# Editing a nanobody against a Bacillota nucleotidyltransferase domain

The surface that this nanobody covers on its target, a nucleotidyltransferase domain-containing protein from Bacillota, runs from a helix with exposed aromatic side chains across a strand to the neighbouring loops. Hydrophobic patches there sit beside asparagines and aspartates. All structures and outcomes below are computational predictions, and none has been tested in the laboratory.

Target sequence: MISDSEMEKYIEGWRRRADQARRRMEEQAREAFAAAKRLAGMLAAEPGVRRVWLYGSLAGYFKGYRRFEEDSDIDLAVEGLPPKDYFPVLARLNRELERNVDLIDLDACPAALKEAVQERGILLYERPELAADPCQRTAGPG

Starting nanobody: QVQLVESGGGLVQAGGSLRLSCAASGSIFRFSARGWYRQAPGKQRELVAAISGNGITDYADSVKGRFTLSRDNAKNTVYLQMNSLKPEDTAVYYCNVLNYRGYWGQGTQVTVSS

The predicted pose of the binder on its target:
């Protein structure tokens, strides 16, 4: 029979290993979020872009309703990107990182998808004129 | 992981038609942009057609007017309709999430005889 003291040591070992794994995952999630912000800056530089959102598993992780998985895609959604620029921009975003990047055009997606992204996503960029004029704002966290 | 399965290839005479299918499952987002690529022996894999989540398409000049890419997001499937096939279209055809660097499937062989 193992003693209570021996049991405590085993439990401490398991907790330590779990804490290390949790910390590594948190670091990877923060790195992925920083990368998403860089990509949002690239999108913000495109003419016409009004808003950029992070959605999917990474957004869900930071909002508390998803677990983060190592090597999760970076899922972005954009408002205001001209259709002719979609494929060239997506290619540039994917060349920027070693991580896969998805991009959704919110101006031309089903309303239910747009609403889900706006409700459950994280706003990464909003054009300054829109942020300064409350009458032009969309419903959202901000 | 990513699971993309190509089908619909075969042997066809020049001028003929084939319809390729790419079914996605697992974690692949239904509205992700998709691409069809092809690789002939001794050549680099090239993008021949791309489709966005909402149906915007783009085609390589060599296939414009002959190939049509479409999607059924409910089935998470994209289709490549290939008409007026030429011997130069002979290749293994692959589908993937556009610009994905991960695993590639086995592809589907398209052979166009003169």
């Amino acid at each position: 029979m193992i003693s209570d003291s021996e049991m405590e040591k085993y439990i401490e070992g398991w907790r330590r290993r779990a804490d290390q794994a949790r910390r590594r995952m948190e670091e990877q999630a923060r790195e992925a979020f920083a990368a998403a912000k860089r990509l949002a800056g690239m999108l913000a530089a495109e003419p016409g872009v009004r808003r950029v959102w992070l959605y999917g598993s990474l957004a869900g992780y930071f909002k508390g309703y998803r677990r983060f998985e190592e090597d999760s895609d970076i899922d972005l959604a954009v408002e205001g990107l001209p259709p002719k620029d979609y494929f060239p921009v997506l290619a540039r975003l994917n060349r920027e990182l070693e991580r896969n990047v998805d991009l959704i055009d919110l101006d031309a997606c089903p309303a239910a998808l747009k609403e889900a992204v706006q409700e459950r996503g994280i706003l990464l960029y909003e054009r300054p004129e829109l942020a300064a004029d409350p009458c032009q704002r969309t419903a959202g966290p901000g | 992981q990513v699971q993309l399965v190509e089908s619909g290839g075969g042997l066809v005479q020049a001028g003929g038609s084939l319809r390729l299918s790419c079914a996605a499952s697992g974690s692949i987002f239904r509205f992700s942009a998709r691409g069809w690529y092809r690789q002939a022996p001794g050549k680099q894999r090239e993008l021949v057609a791309a489709i966005s989540g909402n149906g915007i398409t783009d085609y390589a000049d060599s296939v414009k007017g002959r190939f049509t890419l479409s999607r059924d997001n409910a089935k998470n499937t994209v289709y490549l309709q290939m008409n007026s096939l030429k011997p130069e279209d002979t290749a293994v055809y692959y589908c993937n999430v556009l610009n994905y660097r991960g695993y590639w499937g086995q592809g589907t062989q398209v052979t166009v005889s003169s």

Residues are numbered sequentially along each chain, not by an antibody scheme. Each step applies edits to the binder's running best and is compared with it.

## Step 1: S52M, N99S

Binder Ser52, in CDR2, rests against target Tyr86, and binder Asn99, in CDR3, against target Asn94. On a first computed look, S52M with N99S seems to hurt binding badly. No reliable pose emerges, so the new contacts are unknown, though methionine may be too long for the space beside Tyr86. The starting design stays.

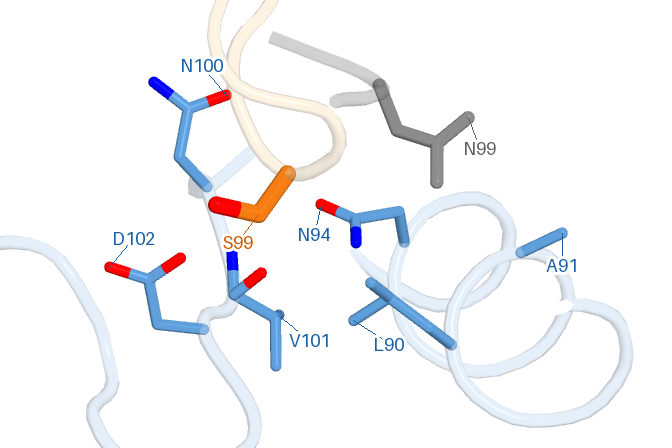
N99S, overlaid on the earlier pose, with the old side chain gray, the new one orange and target residues including Asn94 and Asn100 blue. The close-ups each come from a single predicted structure, whose polar contacts are dashed; the discussion ignores those that don't recur across predictions.

## Step 2: A50V, S52V, T57F

In CDR2, Ala50 contacts target Phe87, Ser52 meets target Tyr86, and Thr57 only grazes Phe87. For this variant, predicted binding deteriorates sharply, and the edits are dropped. The binder cannot be placed with confidence, perhaps because the branched valines crowd the two target rings.

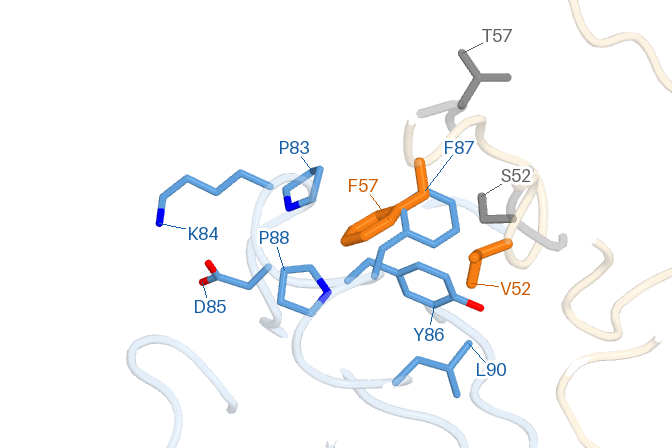
S52V and T57F, overlaid on the earlier pose near target Pro83, Tyr86 and Phe87.

## Step 3: A33Y, A50M

These edits enlarge Ala33 in CDR1 and Ala50 in CDR2, which touch target Tyr86 and Phe87 respectively. In the prediction, the pair underperforms the running best by a wide margin and is discarded. No dependable complex results. The alanines plausibly allow a close approach to the helix that larger side chains obstruct.

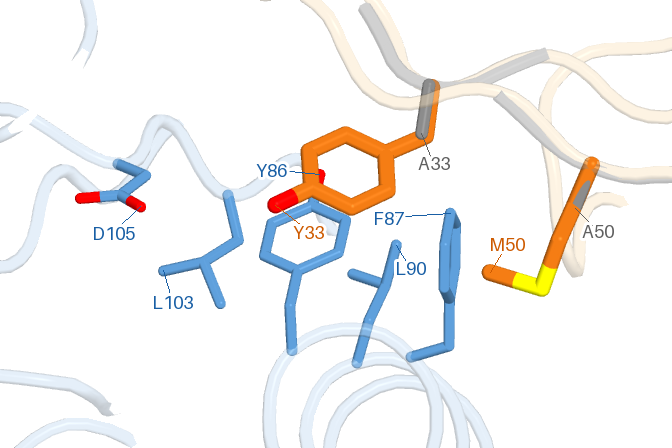
A33Y and A50M, overlaid on the earlier pose beside target Tyr86, Phe87 and Leu90.

## Step 4: F29L, N54G

Phe29 in CDR1 lies against target Tyr55, Ile104 and Leu113, while Asn54 in CDR2 touches target Ala108 and hydrogen-bonds to its backbone. The model estimates that F29L with N54G boosts binding, and both carry forward.

Binder Leu29 has no lasting contact and Gly54 only brushes Ala108, but binder Ser32 gains a hydrogen bond to target Asp102. The local losses do not explain the improvement; glycine may let CDR2 settle more comfortably.

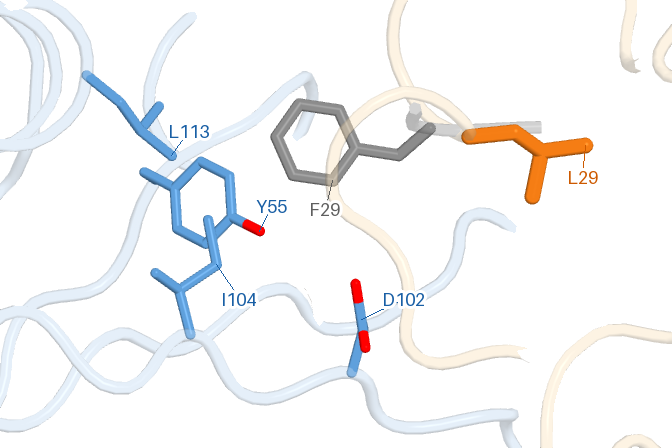
F29L beside target Tyr55, Asp102, Ile104 and Leu113.

## Step 5: D58K, N99P

Asp58 in CDR2 sits against target Phe87, and Asn99 in CDR3 against target Asn94. D58K with N99P appears beneficial to predicted binding and becomes the running best.

Both new residues keep those partners. Binder Ser52 and the Gly54 backbone gain hydrogen bonds to target Asp105, while CDR3 loses contacts from Leu98 to target Phe87 and from Tyr100 and Arg101 to target Asn100. Proline may stiffen CDR3, and lysine may suit an aspartate-bearing surface, but their effects cannot be separated.

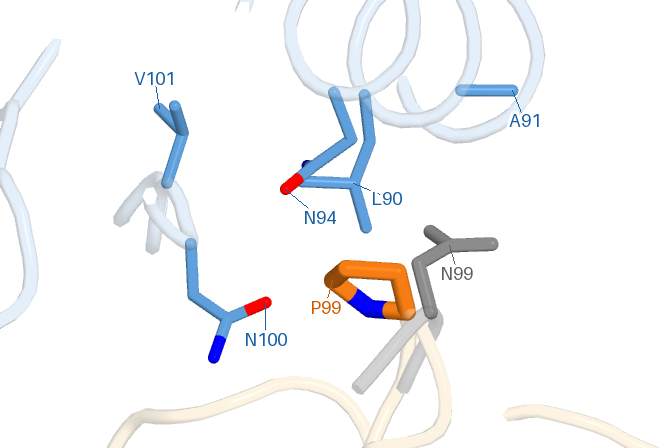
N99P beside target Leu90, Ala91 and Asn94.

## Step 6: A50Y, S52F

Binder Ala50 touches target Phe87, and binder Ser52 both meets target Tyr86 and bonds to Asp105. With A50Y and S52F, the modelled interaction is severely undermined, so neither is kept. The pose is unresolved. Phenylalanine cannot supply the serine's hydrogen bond, and two added rings probably overfill the space against the helix.

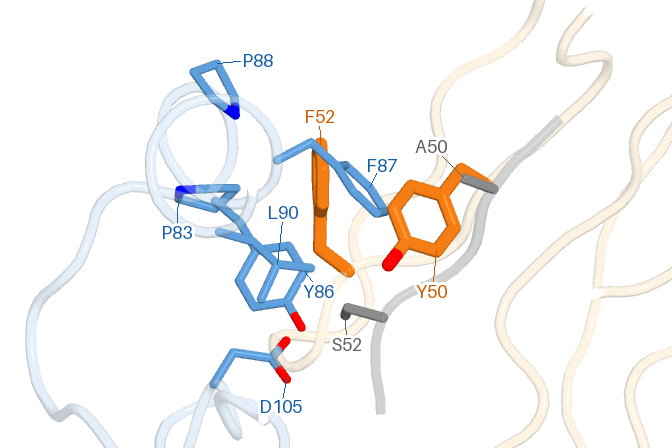
A50Y and S52F, overlaid on the earlier pose near target Tyr86, Phe87 and Asp105.

## Step 7: L29F, Y100R

Neither Leu29 in CDR1 nor Tyr100 in CDR3 holds a consistent contact with the target. By computation, L29F with Y100R seems to help binding, and both are retained.

The restored Phe29 lies against target Tyr55 and Ile104, binder Arg100 skims target Asn100, and binder Pro99 picks up target Val101. Recovered aromatic packing is a plausible cause, although the added positive charge may contribute.

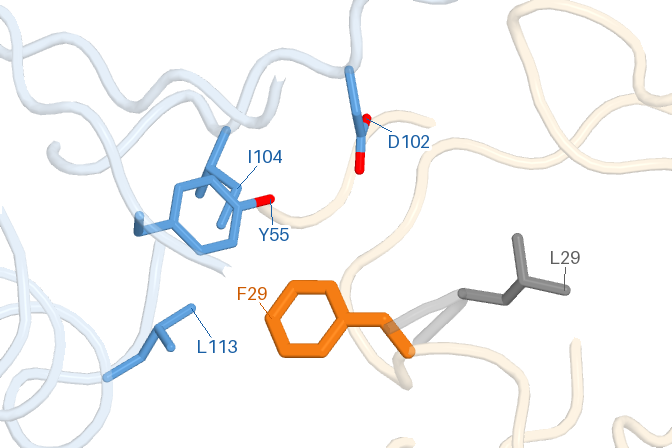
L29F beside target Tyr55, Ile104 and Leu113.

## Step 8: A33R, I51Y

Ala33 in CDR1 lightly touches target Tyr86 and Asp102, and Ile51 in CDR2 just reaches target Phe87. For this variant, binding is expected to deteriorate greatly, and the running best stands. No trustworthy pose is found. Arginine could in principle pair with Asp102, but there may be no room for it.

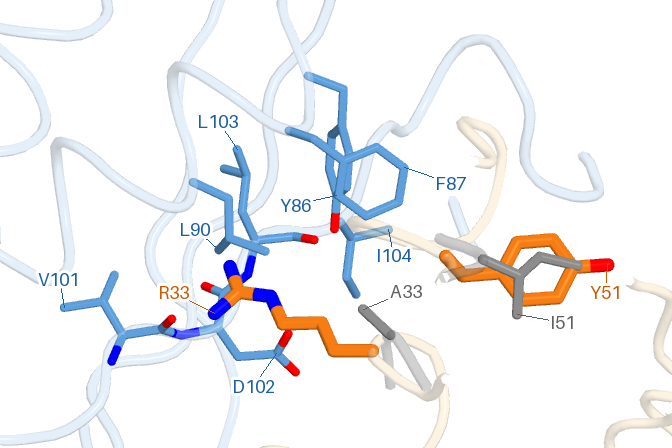
A33R and I51Y, overlaid on the earlier pose near target Tyr86, Phe87 and Asp102.

## Step 9: F29W, G53H

Binder Phe29 contacts target Tyr55 and Ile104, while Gly53 in CDR2 grazes target Asp105 and Cys109. F29W with G53H is predicted to underperform the running best and is set aside.

Trp29 finds no stable partner, and His53 only brushes target Ala108, Cys109 and Pro110. Binder Phe31, Ser32 and Ala33 gain contacts with target Ile104, Asp102 and Tyr86 respectively, but binder Ser52, Gly54 and Ile56 lose theirs with target Asp105. The losses probably outweigh the gains.

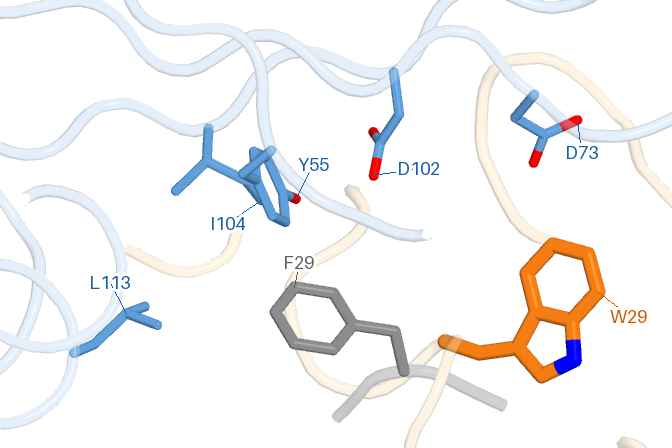
F29W beside target Tyr55, Asp73 and Ile104.

## Step 10: F31I, G54R

Phe31 in CDR1 covers target Pro110 and Leu113, and the backbone of binder Gly54 bonds to target Asp105. The model estimates that F31I with G54R greatly diminishes binding, and both are dropped. Without a credible pose the cause is uncertain: arginine may strain a turn that favors glycine, or isoleucine may fit poorly.

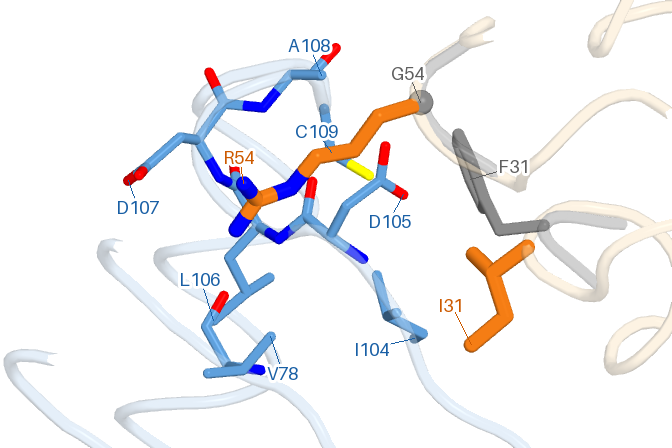
G54R and F31I, overlaid on the earlier pose near target Ile104, Asp105 and Ala108.

## Step 11: F31T, G53V, L98F

Binder Phe31 rests on target Pro110 and Leu113. Binder Gly53 makes only glancing contact with target Asp105 and Cys109, as Leu98 in CDR3 does with target Leu90 and Asp102. Together the edits appear beneficial to modelled binding, and all carry forward.

Thr31 hydrogen-bonds to target Tyr55 and nestles against it, Ile104 and Leu113. Val53 also reaches Ile104 and Leu113, while Phe98 meets target Phe87 and Leu90. Binder Ser32 bonds to target Asp102, and binder Pro99 adds Leu90. In exchange, binder Phe29 leaves Ile104, and the CDR2 hydrogen bonds to Asp105 disappear. The smaller threonine may make room for valine, with fuller hydrophobic coverage repaying the lost bonds.

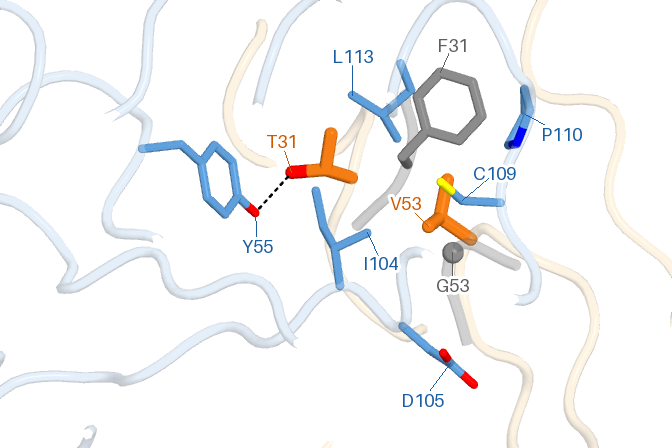
F31T and G53V beside target Tyr55, Ile104 and Leu113.

## Step 12: S52D, F98L

Binder Ser52 adjoins target Tyr86, and binder Phe98 spans target Phe87 and Leu90. With S52D and F98L, the predicted interaction is strongly undermined, and the running best is unchanged. No clear pose remains. Earlier designs tolerate Leu98, so suspicion falls more on aspartate, whose charge would be costly to bury.

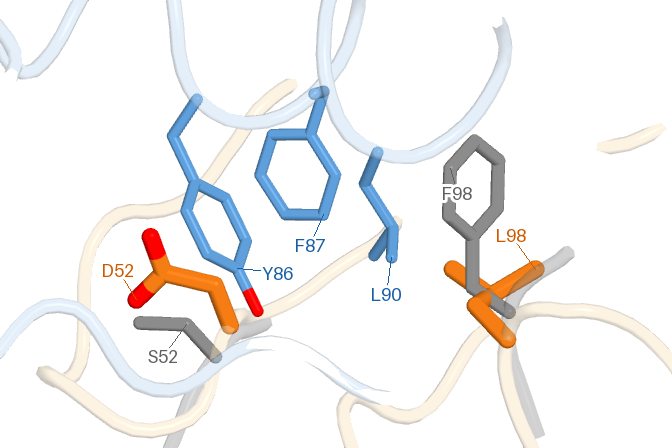
S52D and F98L, overlaid on the earlier pose near target Tyr86, Phe87 and Leu90.

## Step 13: S32L, G54I, G55L

Ser32 in CDR1 hydrogen-bonds to target Asp102. In CDR2, Gly54 and Gly55 skim target Ala108, the former also reaching Cys109. In the calculation, these edits seem to hurt binding severely, and none is kept. The binder's placement is uncertain. Leucine removes the serine hydroxyl, and replacing both glycines may distort the turn.

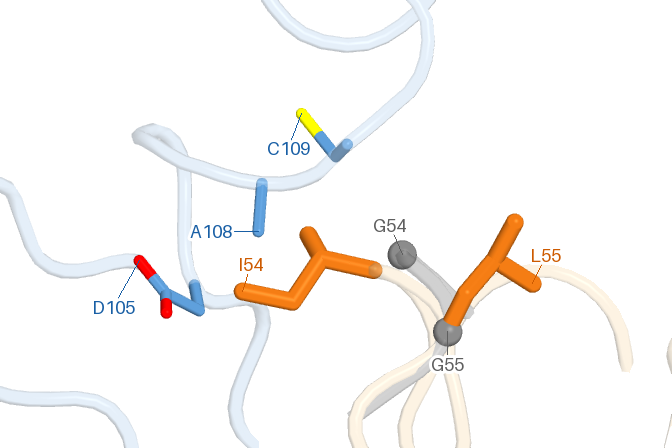
G54I and G55L, overlaid on the earlier pose near target Asp105, Ala108 and Cys109.

## Step 14: G54N, P99L

Binder Gly54 brushes target Ala108 and Cys109, and binder Pro99 sits against target Leu90 and Asn94. For this variant, computed binding deteriorates steeply, and it is discarded.

Asn54 contacts Ala108, and Leu99 meets target Ala91 and Asn94. Binder Ala33 gains target Phe87, and binder Arg101 bonds to the backbone of target Leu97. However, binder Thr31 loses its bond to target Tyr55, and binder Val53 and Ile56 lose target Leu113 and Tyr86 respectively. The new local contacts seem to cost fit elsewhere.

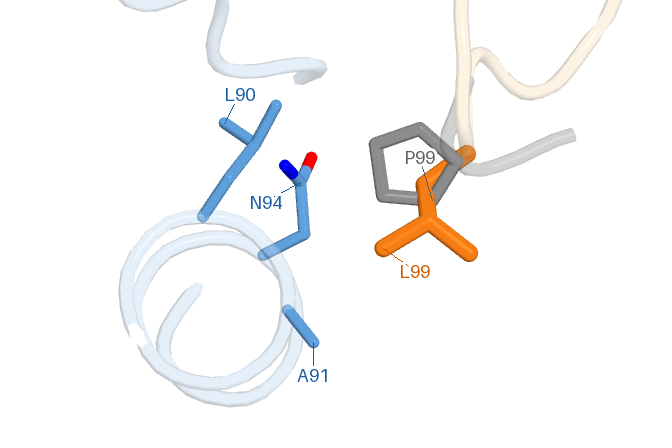
P99L beside target Leu90, Ala91 and Asn94.

## Step 15: I28N, S52W

Ile28 in CDR1 has no persistent target contact, whereas binder Ser52 lies against target Tyr86. The pair is predicted to fall far short of the running best and is dropped. No convincing pose is obtained. Tryptophan crowding Tyr86 is the likelier cause, although I28N could alter the shape of CDR1.

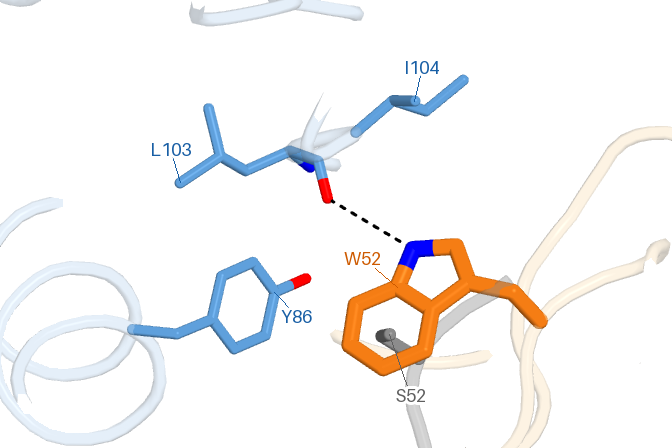
S52W beside target Tyr86, Leu103 and Ile104.

## Step 16: T31I, S52K

Binder Thr31 bonds to target Tyr55 and touches Ile104 and Leu113, while binder Ser52 meets target Tyr86. The model estimates that T31I with S52K diminishes binding drastically, so the running best stays. The complex is poorly defined. Isoleucine lacks threonine's hydroxyl, and lysine brings length and charge to an apparently tight site.

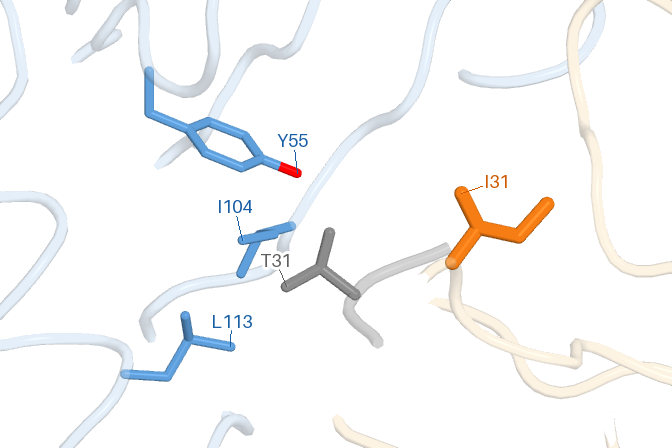
T31I, overlaid on the earlier pose near target Tyr55, Ile104 and Leu113.

## Step 17: A33I, G55P, P99A

Binder Ala33 grazes target Tyr86, Phe87 and Leu90, binder Gly55 skims target Ala108, and binder Pro99 contacts target Leu90 and Asn94. The set appears highly detrimental to predicted binding and is not retained.

Ile33 presses more fully on the same helix residues, Pro55 has no lasting contact, and Ala99 keeps only Asn94. The pose shifts: binder Thr31 loses target Ile104 and its bond to Tyr55, and binder Ser32 loses its bond to target Asp102. Extra bulk against the helix may lever CDR1 away from these partners.

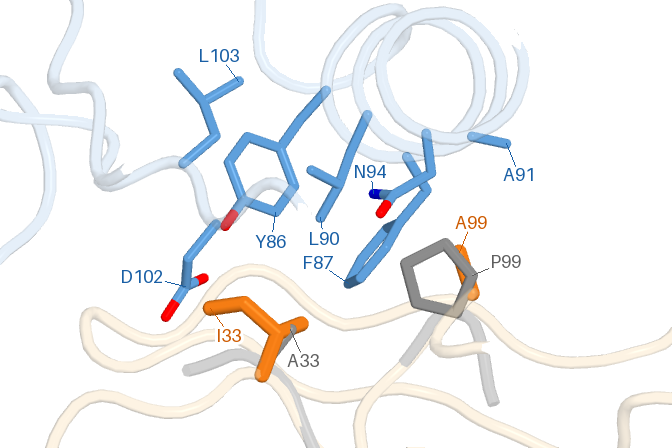
A33I and P99A beside target Tyr86, Phe87, Leu90 and Asn94.

## Step 18: T31A, S52F

Binder Thr31 engages target Tyr55, Ile104 and Leu113, and binder Ser52 abuts target Tyr86. With T31A and S52F, the modelled interaction is heavily undermined, and both are dropped. No reliable pose emerges. Alanine cannot hydrogen-bond to Tyr55 through its side chain, and phenylalanine probably crowds Tyr86.

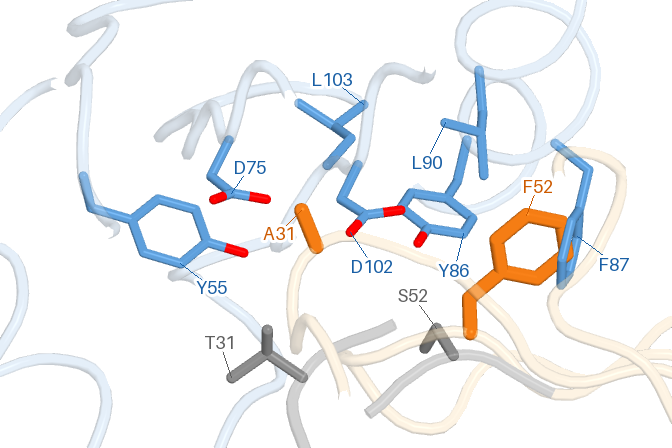
T31A and S52F, overlaid on the earlier pose near target Tyr55, Tyr86 and Phe87.

## What this target wants from a binder

The overall best is the design from step 11, which carries F31T, G53V, N54G, D58K, L98F, N99P and Y100R. It is predicted to bind far better than the start, with a confidently modelled interface.

Final nanobody: QVQLVESGGGLVQAGGSLRLSCAASGSIFRTSARGWYRQAPGKQRELVAAISVGGITKYADSVKGRFTLSRDNAKNTVYLQMNSLKPEDTAVYYCNVFPRRGYWGQGTQVTVSS

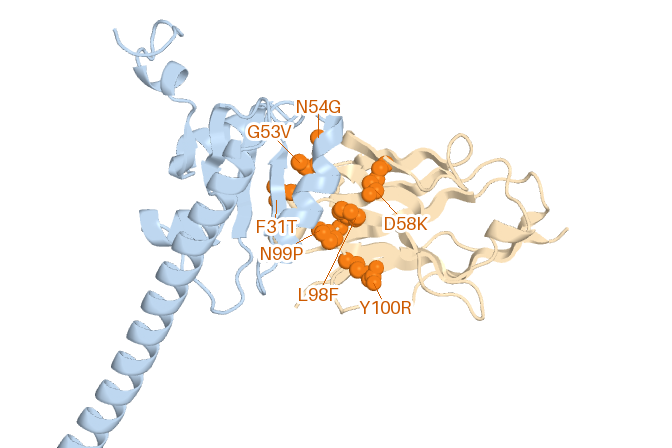
The whole final complex, with the target pale blue, the binder pale orange and side chains that differ from the start as orange spheres.

The predictions favor covering two hydrophobic patches, although edits always come in groups and single-position preferences remain inferences. On the helix, binder Ile56, aromatic Phe98 and rigid Pro99 between them cover target Pro83, Tyr86, Phe87, Leu90 and Asn94, with binder Lys58 also against Phe87. At target Ile104 and Leu113, the favored partners are the compact, branched binder residues Thr31 and Val53.

Polar side chains complete the favored interface. The hydroxyls of binder Thr31 and Ser32 bond to target Tyr55 and Asp102 respectively, and binder Arg101 forms a salt bridge with Asp102.

The predictions also favor small binder residues where the surfaces approach closely: alanine at 33 and 50, serine at 52, and glycine at 54 and 55. Every variant that replaces one of these fares far worse. They argue against adding bulk or charge there, and against gaining local packing at the expense of the CDR1 hydrogen bonds.